The target is a PIN domain protein from Bacteroidota, and the sequence shown may be just one domain of it. The binder is a helical minibinder of 67 residues.

Target sequence: MKLRVYIDTSVVGGYFDEEFEDVTKLFFDRVFKKDFLVYFSEVSEAELSLAPDFVKDLKSKIPIDCYRFLELDDESRELAETYINEKVLGKASLDDAFHIAVATVNRLDVLVSWNFKHIVNYDKIKLFNSINLRLGYPLIEIRSPKEFVRYESND

Starting binder: RRLPEPLRRWIRENRARARAYIAAFRSGDREGMRSTRAAPLRVILMRLRSREEAERFLRDVEEFLRQ

Computed backbone of the complex, before any changes:
């Protein structure tokens, strides 16, 4: 059974960012080989719809049988608001909270992101998962593309 | 006018979808809102805290559509 991997828009953008490009390309090589299922959400769709065409073109290259789309539903919104209300994230970071909540509510295996400030942050991950556990959700694994690529390659 | 340029560009490119979404919102047609696939508008509305804010935002979109 293939790994179910959520990515936020920062991973797509990282393909074109000089700092993250090399690792992000390795991540997308795995996507193109269909090594795992890649999940986007309505939050991702909204952000990408506003992005330049070359960013949207990358998404269109994802093999359709490995691509999955998740709605931003009321349950996910409520969980995201809980992250905000308990001050794990500030109100200006609600979209980041949406990404984590959608991945958690849909019980995905891992969330992959380049957002070290708000998502791939050791202290915040502990707080997200404390809330998740308390509310009866599974713990969510959160990794950077660099961590994800090394883990899946068995070094 | 008060809308960010990337959103204004999206609205220009998707006028029919934007109009259909607003109509669905105004009529309480939740299935129409979902099926219209207007993610940029829907995600913004999901961020807002009140019906009043939502109505104000949608009026700004409508005004832009008339231009």
């Amino acid at each position: 059974m293939k790994l179910r991997v959520y990515i936020d828009t920062s991973v797509v953008g990282g393909y074109f960012d000089e700092e993250f490009e090399d690792v992000t390309k390795l991540f997308f090589d795995r996507v193109f080989k269909k090594d795992f299922l890649v999940y986007f959400s309505e939050v991702s769709e909204a952000e990408l719809s506003l992005a330049p065409d070359f960013v949207k073109d990358l998404k269109s290259k994802i093999p359709i049988d490995c691509y999955r789309f998740l709605e931003l539903d009321d349950e996910s919104r409520e969980l995201a608001e809980t992250y905000i209300n308990e001050k794990v994230l500030g109100k200006a970071s609600l979209d980041d909270a949406f990404h984590i909540a959608v991945a958690t509510v849909n019980r995905l295996d891992v969330l992959v992101s380049w957002n070290f400030k708000h998502i791939v942050n050791y202290d915040k991950i502990k707080l997200f998962n404390s809330i998740n556990l308390r509310l009866g959700y599974p713990l969510i694994e959160i990794r950077s593309p660099k961590e994800f690529v090394r883990y899946e390659s068995n070094d | 006018r008060r809308l960010p340029e990337p959103l204004r560009r999206w609205i220009r490119e998707n006028r029919a979808r934007a109009r259909a979404y607003i109509a669905a919102f105004r009529s309480g047609d939740r299935e129409g809102m979902r099926s219209t696939r207007a993610a940029p508008l829907r995600v913004i509305l999901m961020r807002l805290r009140s019906r009043e804010e939502a109505e104000r935002f949608l009026r700004d979109v409508e005004e832009f559509l008339r231009q």

The site on the target takes in a helical stretch from E42 to L50, a loop from E71 to D73, and the helical residues D74, R77, L94, D95 and F98. It mixes acidic side chains with hydrophobic ones, and the binder meets it mainly through helix 4. Every structure and binding outcome here is computed, not measured.

Each mutant carries one or more swaps in the binder and is compared with the current lead, which at first is the starting design.

## Mutant 1: R47M

Computed against the current lead, R47M comes out negative for binding. In helix 4, the binder's R47 lies against target L94 and F98 and forms a salt bridge with D95. Methionine offers a similar greasy stalk but no charge, so losing the bridge is a plausible cause. The mutant has no reliable pose, which leaves its contacts unknown.

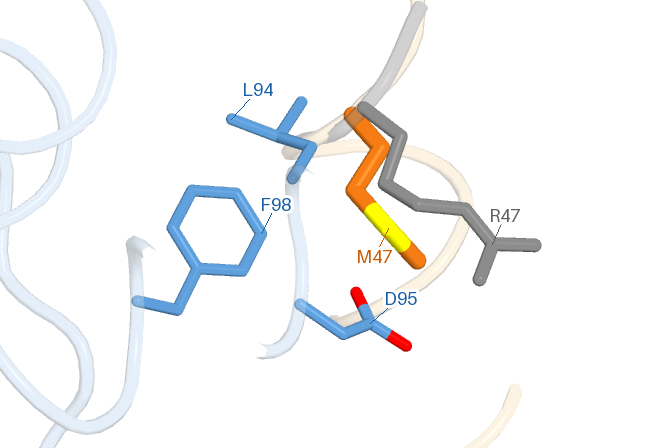
R47M is overlaid on the earlier design's pose near target L94, D95 and F98, with the old side chain gray, the new one orange and target residues blue. Here and below, any dashes link polar atoms that lie close in one sampled model; the discussion ignores those that don't recur across predictions.

## Mutant 2: A54Q

Predicted affinity improves with A54Q. Neither side chain at this helix 5 position keeps a contact with the target. Elsewhere, binder R9 loses its hydrogen bond to the backbone of target L50, and binder W10 leaves target S49, so the contacts do not explain the gain. Q54 is carried forward.

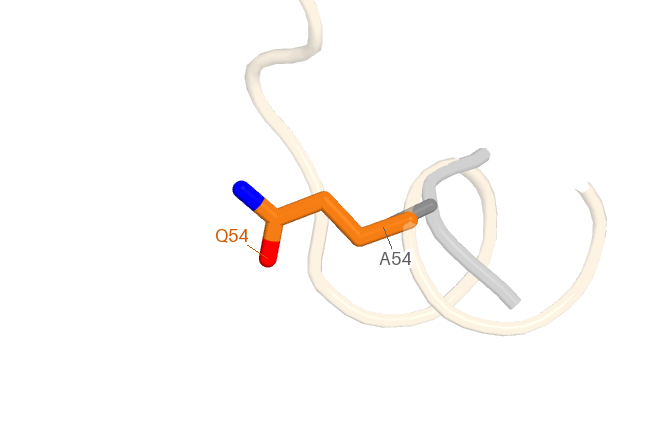
A54Q is shown with no target residue close enough to draw.

## Mutant 3: L7H+Y21F

As a variant of the current lead, L7H+Y21F is expected to be a stronger binder. In helix 1, L7 only grazes target L50, whereas histidine packs against it. Position 21, in helix 2, stays off the target. Binder W10 and V43 also pick up packing on target S49 and E42, respectively. A flat ring against leucine may help, but the credit cannot be divided between the swaps, and both are kept.

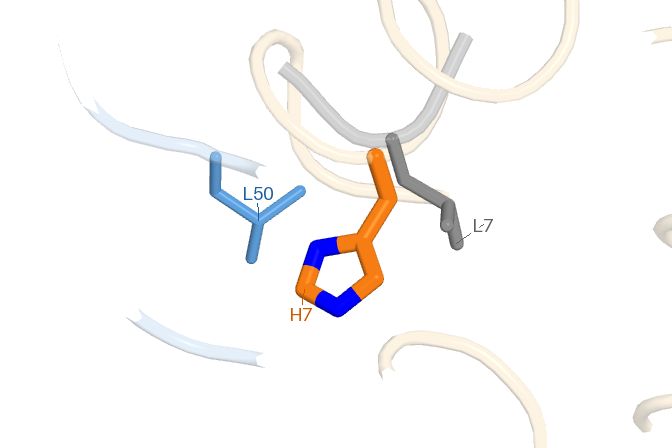
L7H is shown beside target L50.

## Mutant 4: P4S+R34K+T36A

The computed outcome for P4S+R34K+T36A is positive for binding. In helix 3, K34 packs against target E71 and forms a salt bridge with it, just as R34 does. Loop position 4 and helix 3 position 36 make no steady contact, and binder R30 loses a bridge to target D74. Nothing here accounts for the gain. All three swaps join the current lead.

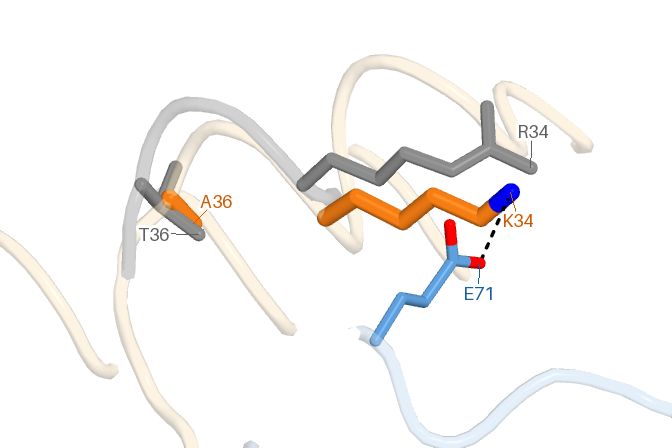
R34K and T36A are shown with target E71.

## Mutant 5: R42M+R49G

Predicted affinity is severely compromised by R42M+R49G. Binder R42, in helix 4, packs on target E42, forms salt bridges with E42 and E71, and hydrogen bonds to the backbone of L72. The binder's loop residue R49 only brushes target R77. Methionine cannot replace those polar bonds, making it the likelier culprit, but the swaps come together and no trustworthy pose emerges.

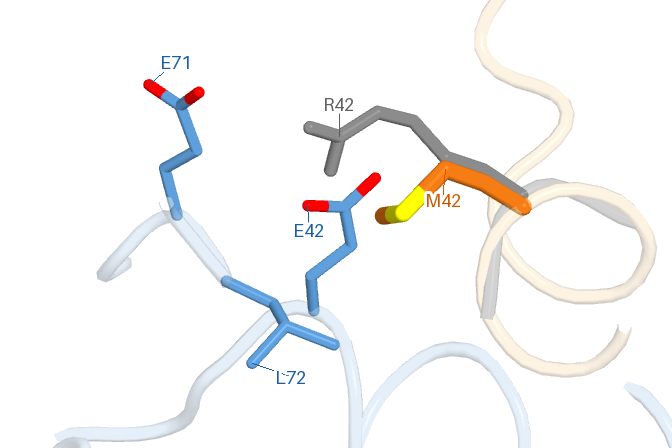
R42M is overlaid on the earlier design's pose near target E42, E71 and L72.

## Mutant 6: A39P

A39P is modelled as a weaker binder than the current lead. In helix 4, A39 rests on target E45 and A46. Proline keeps both contacts and adds target E42, so no lost contact explains the result. Its ring restricts the backbone, which might be awkward directly before binder P40.

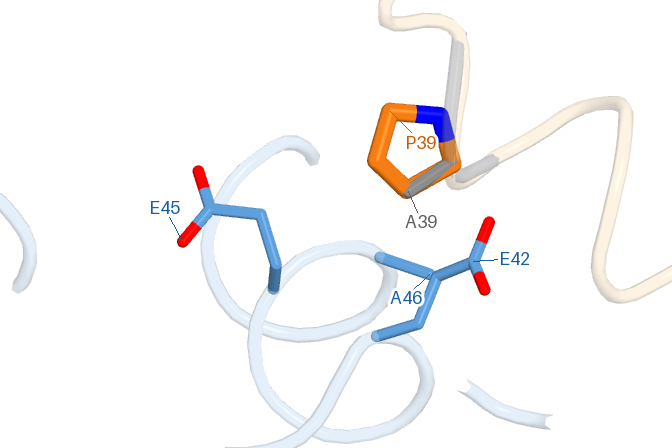
A39P is shown against target E42, E45 and A46.

## Mutant 7: A16D+R37G+A39P

Computed binding is essentially flat for A16D+R37G+A39P. P39 sits on target E45 and A46 as alanine does, while positions 16 (helix 2) and 37 (a loop) make no steady contact. Binder R30 regains its bridge to target D74. One of the accompanying swaps may offset the proline, but none is kept.

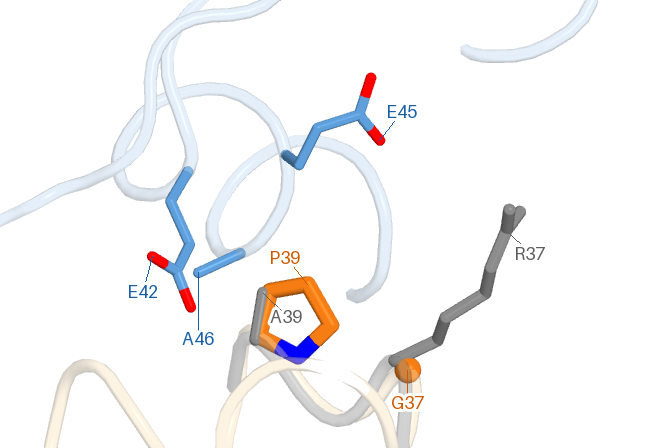
A39P and R37G are shown with target E42, E45 and A46.

## Mutant 8: S27R

Predicted affinity is about unaltered by S27R. Neither serine nor arginine at this helix 2 position engages the target, so the added charge has no partner across the interface. The bridge from binder R30 to target D74 appears again, without evident benefit.

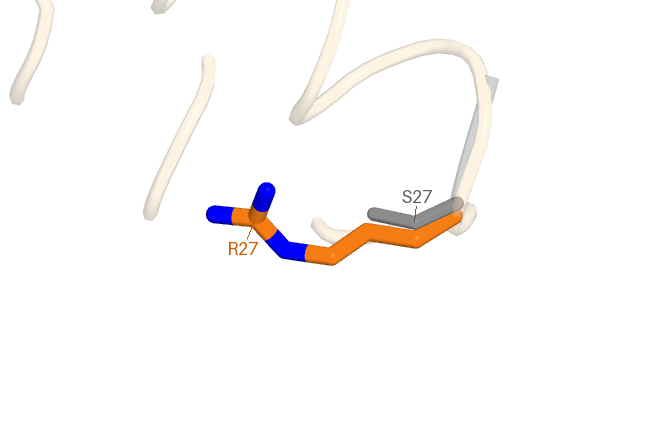
S27R is shown with no target residue within drawing range.

## Mutant 9: P6K

P6K is expected to bind about as well as the current lead. Proline and lysine both pack on target L50 from helix 1. Lysine's hydrocarbon stalk can probably stand in for the ring, and its charge finds no partner. P6 stays.

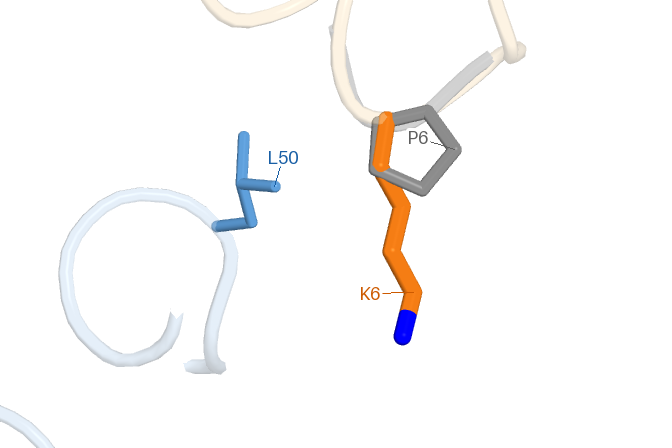
P6K is shown beside target L50.

## Mutant 10: A16D

On its own, A16D computes as flat for binding. Position 16 remains away from the target, and the return of the bridge between binder R30 and target D74 again makes little difference. This suggests that D16 is a bystander in mutant 7.

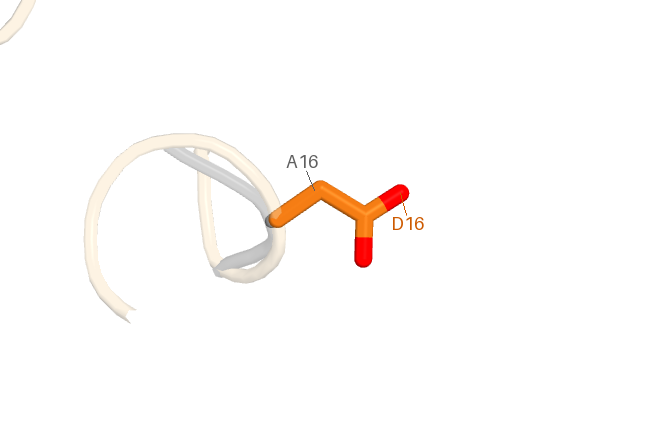
A16D is shown with no target residue near enough to include.

## Mutant 11: R37G+A39P

Predicted affinity holds roughly steady with R37G+A39P. G37 makes no steady contact, and P39 touches target E42, E45 and A46, as in mutant 6. The extra E42 contact therefore cannot by itself explain that earlier loss. A flexible glycine in the preceding loop may help the backbone accommodate proline. The current lead is unchanged.

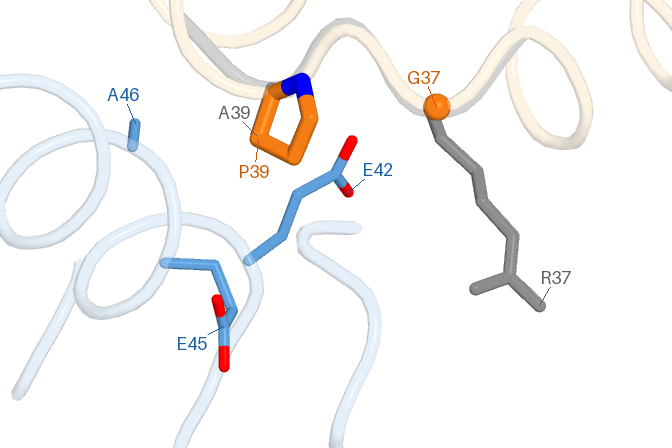
R37G and A39P are shown near target E42, E45 and A46.

## Mutant 12: F64V

F64V is predicted to be a stronger binder than the current lead. Position 64, in helix 5, makes no steady target contact before or after. Binder R30 bridges to target D74, but it also does so in mutants that show no gain. The smaller side chain might alter how the binder's helices settle, though the contacts offer no explanation. V64 is carried forward.

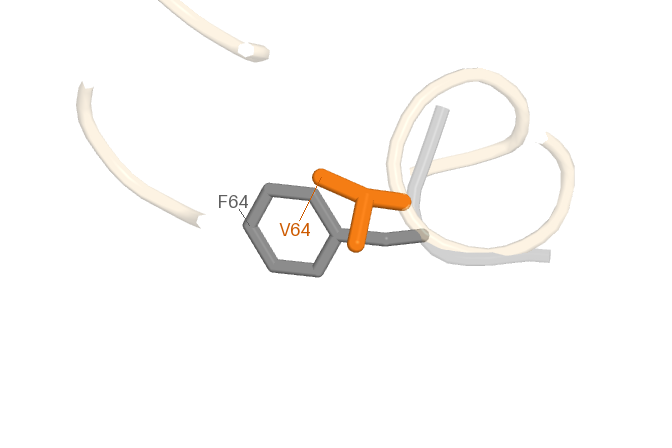
F64V is shown with no target residue close enough to appear.

## Mutant 13: K34R+V43F+M46W

The computed outcome for K34R+V43F+M46W is strongly negative for binding. In helix 4, binder V43 packs on target E42, A46 and F98. Phenylalanine gives up E42 and adds the target's V43, L72 and D95. Binder M46 lies on target L72 and R77, and tryptophan adds D73, F98 and a backbone hydrogen bond with R77. R34 keeps the bridge to target E71 but not the packing.

Binder R49 gains a bridge to target E81, while binder R42 loses its hydrogen bond to target L72 and R30 its bridge to D74. The two large rings may push the helix out of position despite touching more of the target, though no swap is isolated.

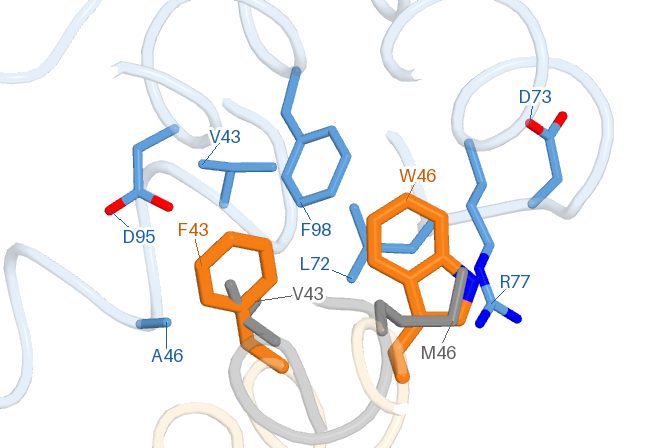
V43F and M46W are shown among target V43, A46, L72, D73, R77, D95 and F98.

## Mutant 14: H7F+R30G+A39V

Predicted affinity falls sharply with H7F+R30G+A39V. F7 still packs on target L50, G30 in helix 3 gives up the bridge to D74, and V39 adds E42 to alanine's contacts. Meanwhile, binder P6 leaves target L50, and binder P40 leaves both S49 and L50. Branched valine may lift helix 4, and glycine may loosen helix 3, but their effects cannot be separated from that of F7.

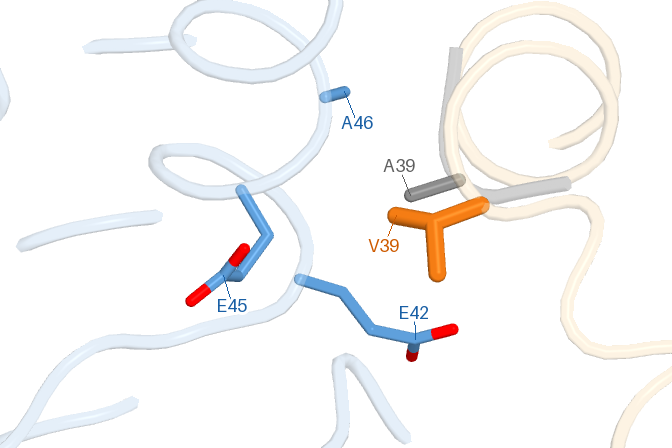
A39V is shown against target E42, E45 and A46.

## Mutant 15: H7K+R42K+R47Q

H7K+R42K+R47Q is expected to be a much weaker binder. K7 keeps the packing on target L50, and K42 reproduces arginine's contacts with target E42 and L72. Q47 still lies on target L94 and F98 but offers D95 only a neutral hydrogen bond. Binder P40 leaves target S49 and L50, and target E42 trades binder V43 for A39. A need for charge at position 47 would fit mutant 1, although any of the three swaps could contribute.

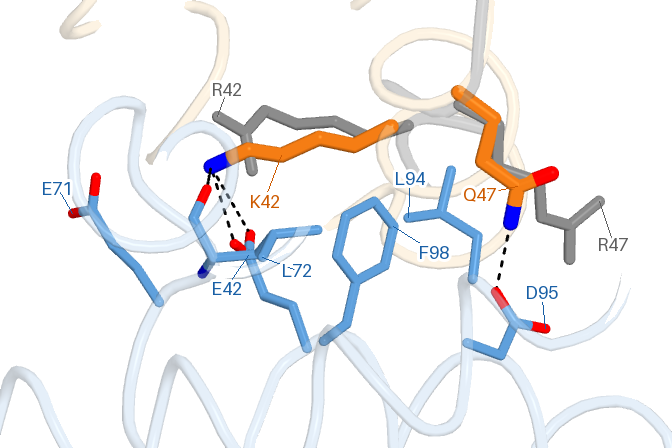
R42K and R47Q are shown with target E42, E71, L72, L94, D95 and F98.

## Mutant 16: R30N

Computed against the current lead, R30N is flat for binding. The shorter, neutral asparagine loses the salt bridge to target D74 and makes no other steady contact. That bridge thus seems dispensable, and its loss is unlikely to explain mutants 13 and 14. R30 stays.

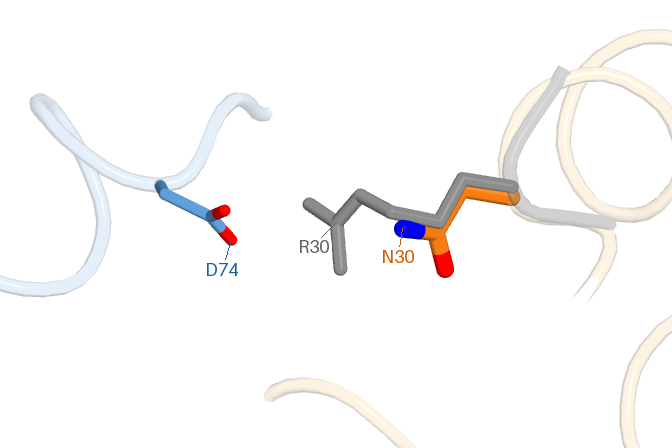
R30N is shown near target D74.

## Mutant 17: W10L+P40I+R42K

Predicted affinity is heavily compromised by W10L+P40I+R42K. In helix 1, W10 covers target S49 and L50, which leucine scarcely reaches. In helix 4, P40 packs on target A46, S49 and L50, whereas isoleucine keeps only A46. Binder P6 also leaves target L50, and binder A39 shifts from target A46 toward E42. K42 retains arginine's contacts and adds a bridge to target E71. Thinner packing around L50 is a plausible cause, but lysine is not cleared.

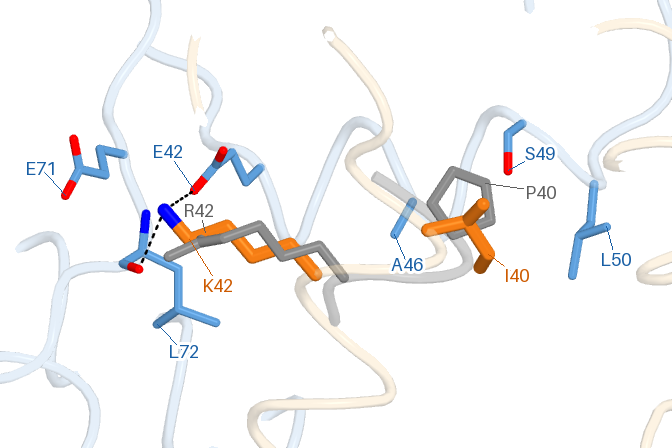
R42K and P40I are shown with target E42, A46, S49, L50, E71 and L72.

## Mutant 18: A39I

A39I is modelled as a weaker binder than the current lead. Isoleucine adds target E42 to the contacts with E45 and A46, and binder R42 gains a bridge to target E71. However, binder P40 loses target A46 and S49, and binder W10 loses S49. As with valine in mutant 14, a branched side chain seems to prop its neighbours off the target helix.

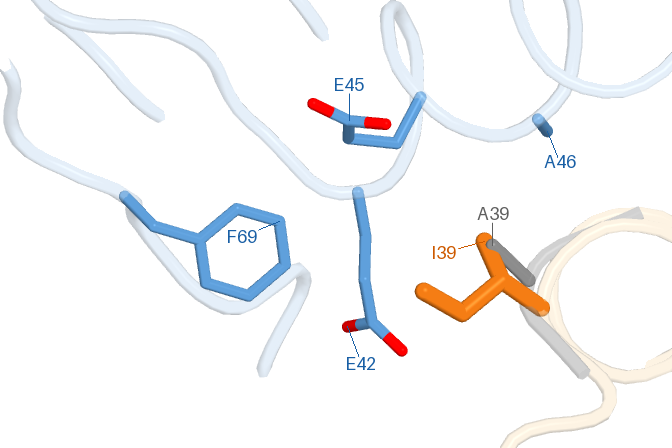
A39I is shown among target E42, E45, A46 and F69.

## Mutant 19: R42L

The computed outcome for R42L is strongly negative for binding. Leucine makes only glancing contact with target E42 and loses both the salt bridge to it and the hydrogen bond to target L72. Binder V43 also comes off E42. This single swap supports the reading of mutant 5: the position appears to need a long, positively charged hydrogen bond donor.

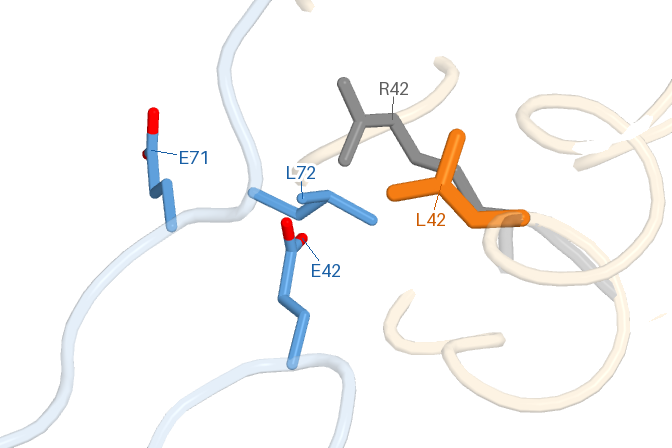
R42L is shown near target E42, E71 and L72.

## The final design

The best design is mutant 12, which carries P4S+L7H+Y21F+R34K+T36A+A54Q+F64V. It is predicted to bind far better than the start, with a confidently modelled interface. Of the swapped residues, only H7 and K34 contact the target, so much of the predicted gain has no direct explanation at the interface.

Final binder: RRLSEPHRRWIRENRARARAFIAAFRSGDREGMKSARAAPLRVILMRLRSREEQERFLRDVEEVLRQ

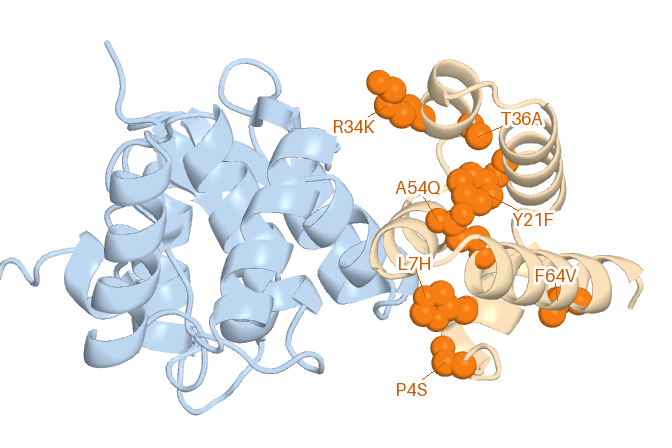
The final complex shows the target in pale blue and the binder in pale orange, with side chains that differ from the start as orange spheres.

## What this target wants

The predictions favor a helix with arginine at binder positions 42 and 47. The first pairs with target E42 and the L72 backbone, and the second pairs with D95 while lying on L94 and F98. Lysine at 42 keeps the contacts but appears only in combinations predicted to bind much more weakly. Between the arginines, the predictions favor moderate hydrophobic side chains, V43 and M46, over a pair of large aromatics.

Against target E45, A46, S49 and L50, the favored arrangement is a small A39 followed by P40, with H7 and W10 adding cover from helix 1. Position 6 accepts proline or lysine, either lysine or arginine at 34 reaches target E71, and the bridge from position 30 to target D74 looks optional.

The predictions argue against hydrophobic replacements for the two key arginines, branched side chains at 39, proline there without G37, and combinations that strip packing from target S49 and L50.